The nanobody covered a mostly helical surface, a mix of hydrophobic and charged side chains, on the FecR N-terminal domain-containing protein from Nitrosospira briensis. All the structures and binding effects here came from computation, and none was measured.

Target: MAGVQREDIVWKTAVEWVIREHGSSNSADLKELIAWLNQDSSHRAAYEEASRIWLLAVFVPSSTPPSNE

Starting nanobody: QVQLVETGGGLVQTGGSLRLSCKASGRTSSIHDLGWFRQAPGKERDFVAKIRVGIGFPTYADSVKGRFTISRDNASNMVYLLMNNLKPEDTAVYYCAAAVRIPLGGGGVTYRGYWGQGTQVTVSS

Backbone model:
């Protein structure tokens, strides 16, 4: 339980940061995010993966590939 | 309302280097993420790298980590992809991409993706 909980917490926190910063975030939130990213390499790795997934989701809703035809 | 123009593609030998540039113009203050995707012949368009504007946090695909570096010049709205130790499998059309923040009525936001026209990178063996 404990080992699984830490990785789940880090991933959940990273996802929440990605959602928050893409919403109505402020400068205090960005400073807090930077501090959290600098705490541990696992935080940076999780944020990196969550950010990648989010960016892909921005481009996926295009139902017609723009230039594939 | 955002336009993206890539430059710097070309032919290079295995082990070589290239630096791609992307200039963003238009309503650039609304850009949240800038980055690069690539599409090899017969394959899907794949993520390469992006930078979170403001905090400057870079993100890379595993296949390019340690070889490619993304950077941004805040003053010029330029994003760069320095590609070192290039391999034939890096051959692709490279697209600049932007996730642009669009305010909604009532205080919410949404995001829209924009693509550049692409620049060809060919790595010969």
């Amino acid at each position: 339980m404990a080992g699984v909980q830490r990785e789940d917490i880090v991933w959940k926190t990273a996802v929440e940061w990605v959602i928050r910063e893409h919403g109505s975030s402020n400068s205090a939130d960005l400073k807090e995010l930077i501090a959290w990213l600098n705490q541990d390499s696992s935080h940076r790795a999780a944020y990196e993966e969550a950010s990648r997934i989010w960016l892909l989701a921005v481009f996926v809703p295009s139902s017609t590939p723009p230039s594939n035809e | 309302q955002v336009q993206l123009v890539e430059t710097g593609g070309g032919l290079v030998q295995t082990g070589g280097s290239l630096r791609l540039s992307c200039k963003a113009s238009g309503r650039t203050s609304s850009i949240h993420d800038l980055g690069w995707f690539r599409q090899a012949p017969g394959k899907e368009r794949d993520f390469v790298a992006k930078i979170r504007v403001g905090i400057g946090f870079p993100t890379y695909a595993d296949s390019v980590k340690g070889r490619f570096t993304i950077s941004r010049d805040n003053a010029s709205n330029m994003v760069y992809l320095l590609m070192n130790n290039l391999k034939p499998e890096d051959t692709a059309v490279y697209y600049c991409a932007a996730a642009v923040r669009i305010p909604l009525g009532g205080g919410g936001v949404t995001y829209r993706g924009y693509w550049g026209q692409g620049t060809q990178v060919t790595v010969s063996s």

Numbering runs sequentially along each chain, without an antibody scheme. Every substitution was made on the running best, initially the starting nanobody.

The first trial was F57L in CDR2, where Phe57 lay against the target's Leu37, Arg44, Tyr47 and Glu48. It was predicted to be neutral and was not kept. Leucine reached only Leu37 and Tyr47, and the binder's Tyr60 lost its backbone hydrogen bond to Glu48, suggesting that the hydrophobic contacts were the ones that mattered.

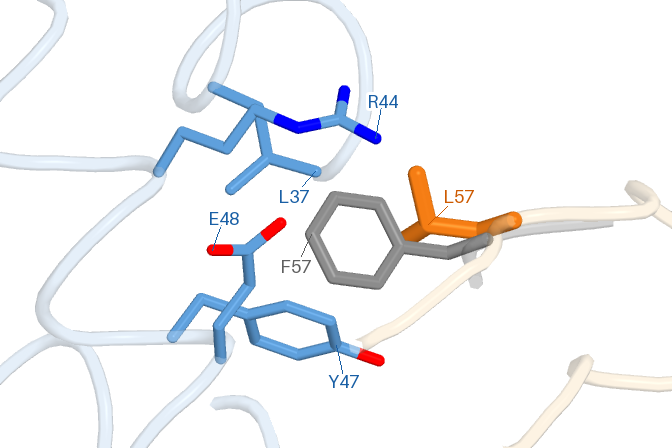
F57L, with the old side chain gray, the new one orange, and target Leu37, Arg44, Tyr47 and Glu48 blue. In every panel, a dashed line is a polar contact in that particular model; the discussion ignores those that don't recur across predictions.

A98D+Y111F altered CDR3. Ala98 grazed the target's Phe59, while Tyr111 hydrogen-bonded to the backbone of target His22 and packed against His22, Trp54 and Val58. Predicted affinity fell, and no reliable binding pose emerged. Either the missing hydroxyl or a charge near a hydrophobic patch could have been responsible.

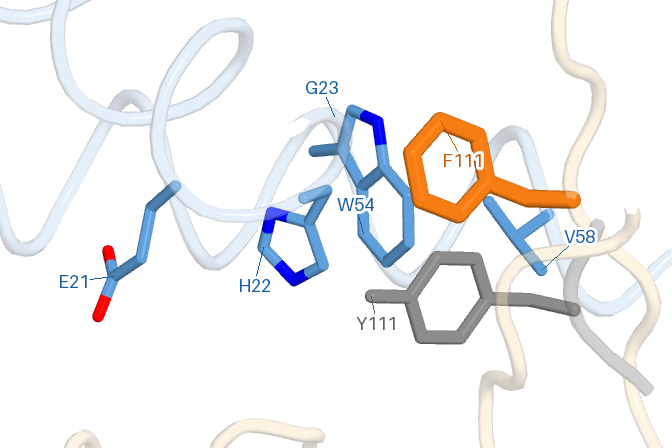
Y111F beside target His22, Trp54 and Val58.

S30D+Y111W revisited that tyrosine and changed Ser30 in CDR1, which had no stable target contact. The pair scored level with the running best and was dropped. Asp30 stayed clear of the target, while Trp111 lost Val58 but kept the His22 and Trp54 contacts. Its ring NH could plausibly donate the backbone hydrogen bond, which phenylalanine cannot.

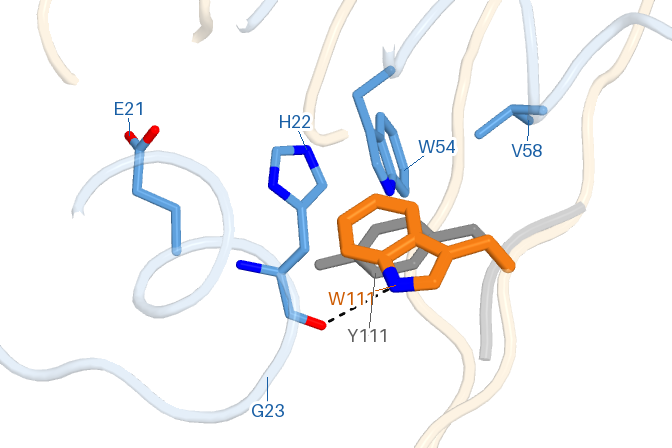
Y111W beside target His22, Trp54 and Val58.

R112N replaced a CDR3 arginine that only brushed the target's Val58. Predicted affinity held steady, so Arg112 stayed. Asparagine made the same marginal contact, suggesting that the positive charge contributed little.

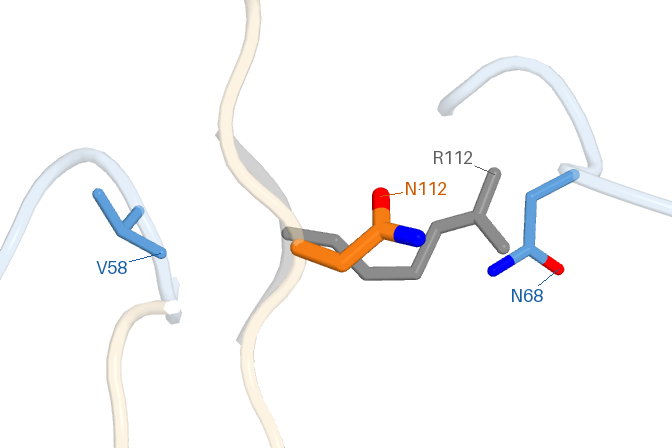
R112N near target Val58 and Asn68.

Next came T59R in CDR2, where Thr59 rested on the target's Glu48 and Arg52. It was predicted to be deleterious, and the complex could not be modelled with confidence. A long cation may have fitted poorly so close to the target's own arginine.

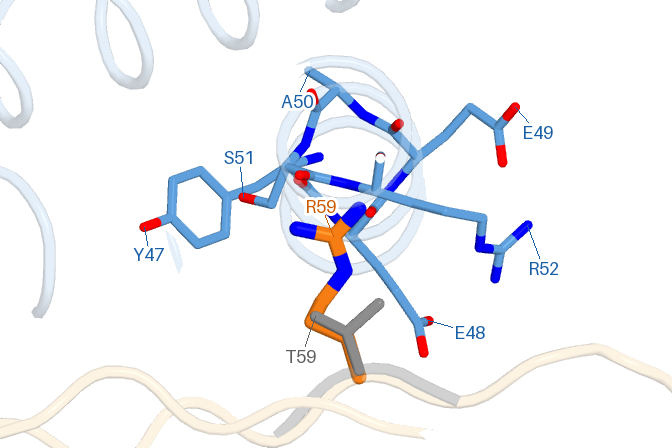
T59R near target Glu48, Glu49 and Arg52, with the variant overlaid on the earlier design's pose.

G54A added a methyl group to a CDR2 glycine with no consistent target contact. This gave a predicted gain and became the running best. Ala54 just reached the target's Leu30, binder Ile55 picked up Leu33 and Tyr47, and binder Lys50 gained a hydrogen bond to Ser51, although the binder's His32 and Asp33 lost theirs to His22. Alanine may have steadied the loop against the hydrophobic surface.

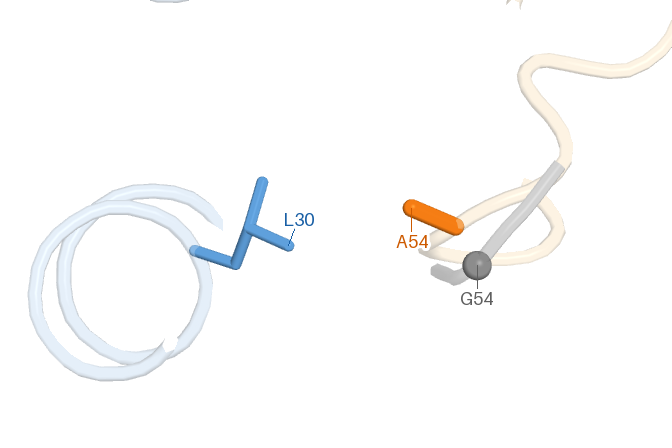
G54A near target Leu30.

H32R+R52T changed His32 in CDR1, which packed on the target's Glu21 and His22, and Arg52 in CDR2, which formed a salt bridge with Glu21. Predicted affinity rose sharply, and both were carried forward. Arg32 hardly touched His22, and Thr52 hydrogen-bonded to Glu21. The binder's Asp33 regained its bond to His22, and Lys50 added one to the Ser51 backbone. A compact residue at 52 may have let the loops settle closer, but neither substitution was tested alone.

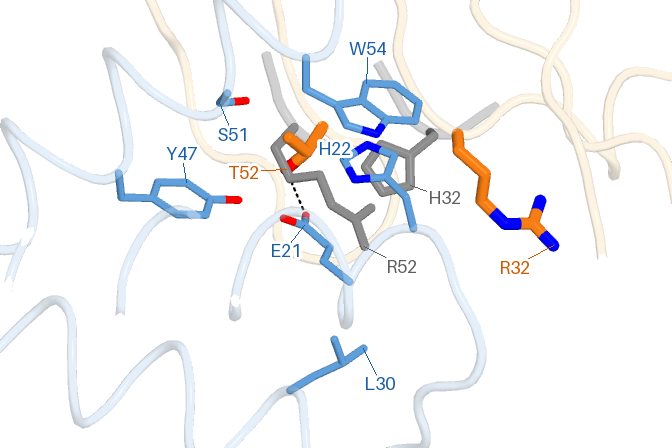
R52T and H32R, with target Glu21, His22, Ser51 and Trp54.

T59K returned to the binder's Thr59, by then resting only on target Glu48. The result was a large predicted loss. Lysine formed a salt bridge with Glu49 but sat near the target's positive Arg52. The binder also lost the Thr52 hydrogen bond to Glu21 and the bonds from Tyr60 and Lys65 to Glu48. As with arginine, length and charge probably disturbed the surroundings.

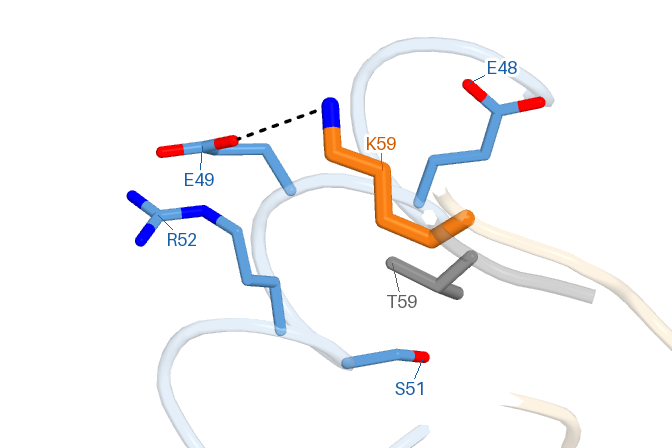
T59K among target Glu48, Glu49 and Arg52.

D33M replaced the CDR1 aspartate that hydrogen-bonded to target His22. The variant was predicted to bind much more weakly. Methionine touched His22, Trp54 and Leu55 but could not keep that bond, and binder Lys50 lost its hold on the Ser51 backbone. Extra hydrophobic contact apparently did not repay the polar losses.

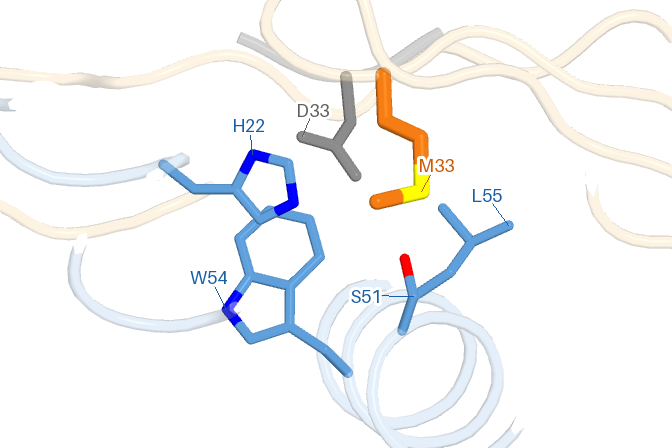
D33M beside target His22, Trp54 and Leu55.

R112Y put an aromatic ring in place of the binder arginine that skimmed target Val58. It scored far below the running best, with no dependable pose. The old residue's slight contact did not explain so large an effect.

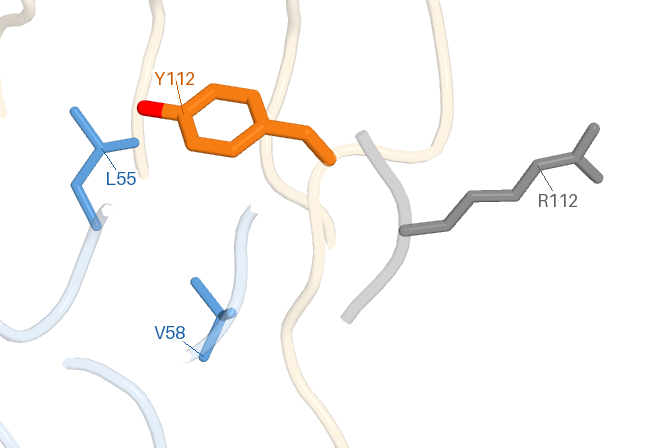
R112Y near target Leu55 and Val58.

In K50N+A97I, CDR2's Lys50 had hydrogen-bonded to the target's Ser51 and packed on Leu55, and CDR3's Ala97 had touched target Phe59. The combination was predicted to be neutral and was left behind. Asn50 kept only Leu55, while Ile97 reached both Leu55 and Phe59. Added packing may have offset the lost hydrogen bonds.

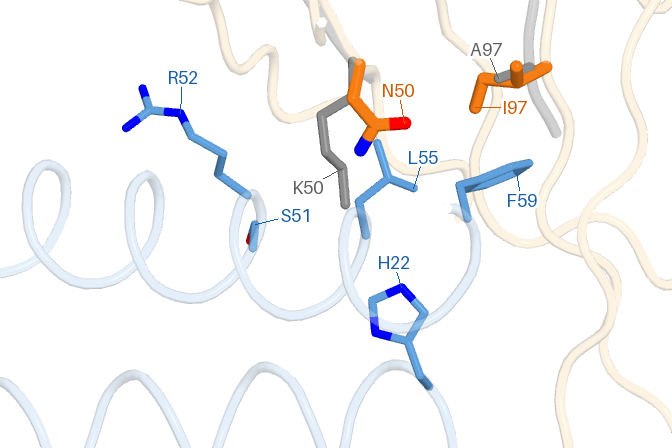
K50N and A97I, with target Ser51, Leu55 and Phe59.

R112E reversed the charge of the binder residue at the edge of target Val58. Predicted affinity was essentially unchanged, and the running best stood. Glutamate grazed Val58 too. With arginine, asparagine and glutamate interchangeable, tyrosine's problem was more likely its bulky ring than any loss of charge.

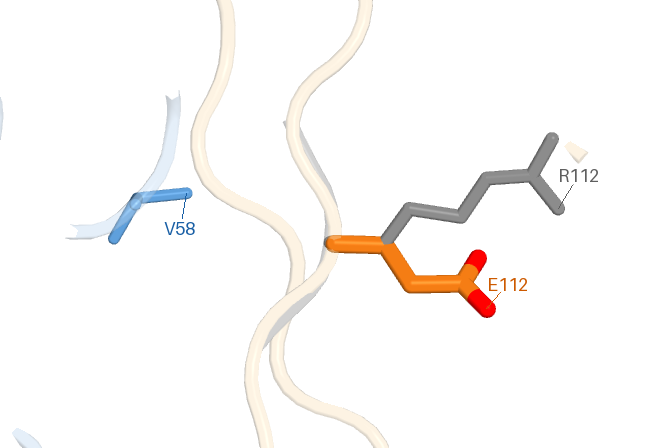
R112E near target Val58.

F57P removed the binder ring lying across the target's Leu37, Arg44, Tyr47 and Glu48. Predicted affinity fell steeply. Proline still touched Leu37 and Tyr47, but the pose shifted and binder Lys50 lost its hydrogen bonds to Ser51. Since leucine had been tolerated with the same partners, proline's constrained backbone was the likelier cause.

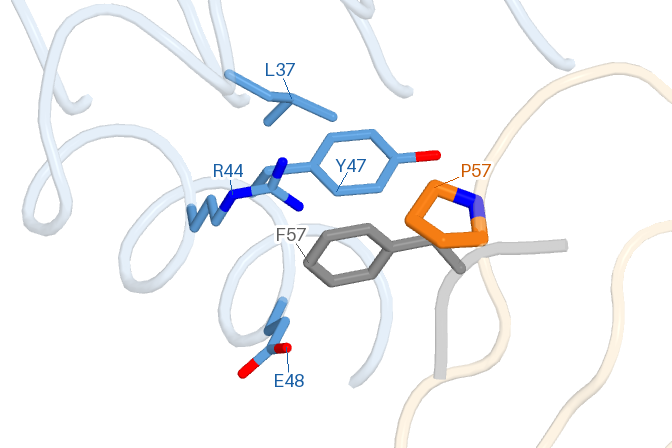
F57P beside target Leu37, Arg44, Tyr47 and Glu48.

D33Y+K50S replaced the binder's hydrogen-bonding partners for target His22 and Ser51, respectively. It was predicted to be strongly deleterious. Tyr33 packed on Leu55, Ser50 scarcely reached it, and binder Thr52 let go of Glu21. Losing this polar network probably explained the result, though the substitutions' shares could not be separated.

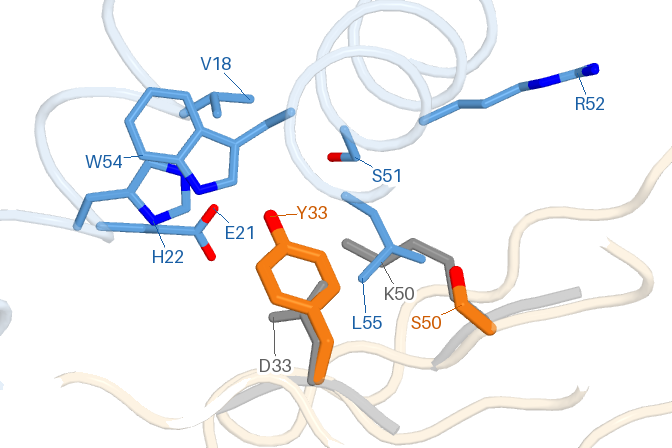
D33Y and K50S, with target Glu21, His22, Ser51 and Leu55.

V109E changed a CDR3 valine in glancing contact with target His22. There was no appreciable predicted gain or loss, and valine was retained. Glutamate only skimmed His22 and Gly23, so its charge probably stayed exposed to solvent.

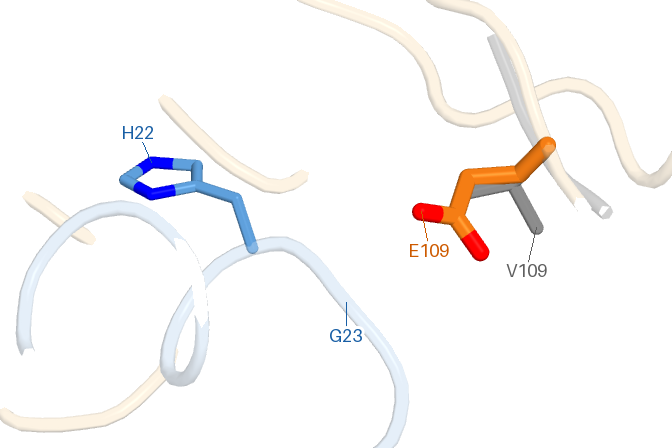
V109E near target His22 and Gly23.

K50Y+T52S targeted the CDR2 residues bonded to the target's Ser51 and Glu21. The pair scored below the running best. Tyr50 kept a hydrogen bond to Ser51 but not the one to its backbone, and Ser52 bonded to Glu21 without threonine's packing. The binder's Asp33 also ended up near the like-charged Glu21, a repulsion that may have contributed.

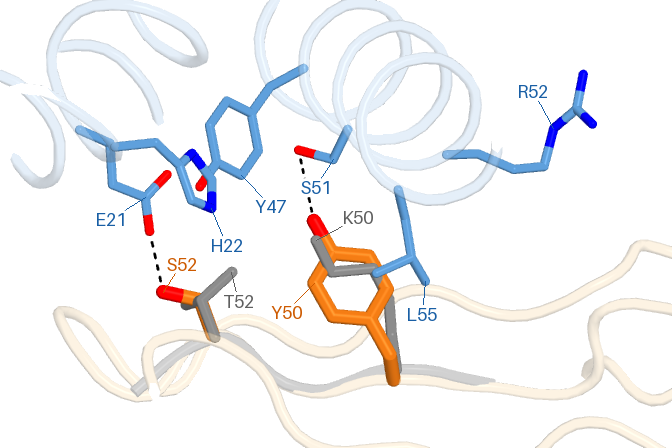
K50Y and T52S, with target Glu21, Ser51 and Leu55.

R32I+F57Y changed the binder's Arg32, barely in reach of target His22, and Phe57, still spanning target Leu37, Arg44, Tyr47 and Glu48. The variant was predicted to bind more tightly and became the running best. Ile32 packed against His22 and Trp54, while Tyr57 gave up Arg44 but kept the other contacts and hydrogen-bonded to Glu48. Either the new packing or the hydroxyl could have helped.

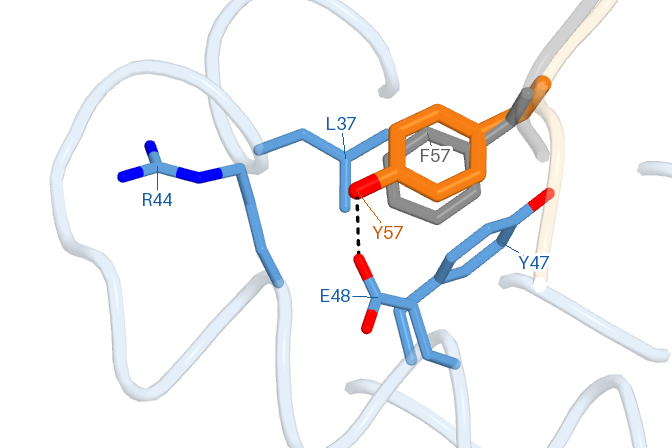
F57Y beside target Leu37, Arg44, Tyr47 and Glu48.

That design was the overall best. It carried H32I+R52T+G54A+F57Y relative to the start, had a confidently modelled interface, and was predicted to bind far more tightly.

Final nanobody: QVQLVETGGGLVQTGGSLRLSCKASGRTSSIIDLGWFRQAPGKERDFVAKITVAIGYPTYADSVKGRFTISRDNASNMVYLLMNNLKPEDTAVYYCAAAVRIPLGGGGVTYRGYWGQGTQVTVSS

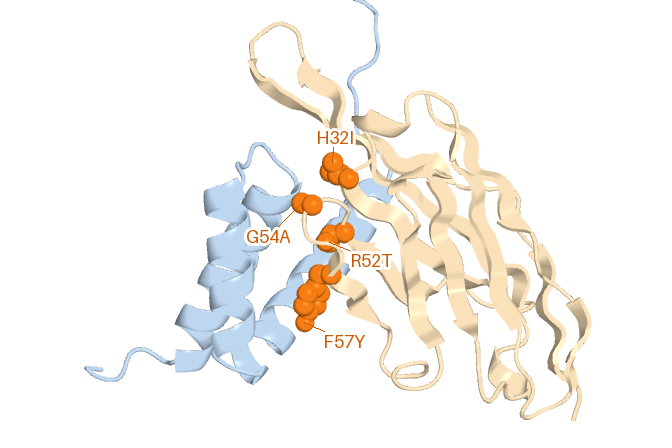
The final complex, with the target pale blue, the binder pale orange, and side chains that differ from the start as orange spheres.

For this target, the predictions favor a polar center flanked by hydrophobic packing. In the center, the binder's Asp33 bonds to His22, Thr52 to Glu21 and Lys50 to Ser51, although Asn50 was tolerated alongside Ile97. A hydrogen-bonding aromatic at binder position 111 appears to suit the His22 backbone, with Ile32 packing nearby on His22 and Trp54.

On one flank, the binder's small Ala54 and hydrophobic Ile55 cover the target's Leu30, Leu33 and Ile34. Position 57 suits a hydrophobic side chain against Leu37 and Tyr47, with tyrosine also able to bond to Glu48. On the other flank, the binder's framework Phe37 and Trp115, together with Ala97, cover the target's Leu55, Leu56 and Phe59. Binder positions 109 and 112 are peripheral and tolerate glutamate.

The predictions argue against long cations at binder position 59, proline at 57, tyrosine at 112, and trading Asp33 for a bulky hydrophobic residue. They also favor judging a salt bridge by what happens around it, since one was lost in a large predicted gain and another was formed in a large predicted loss.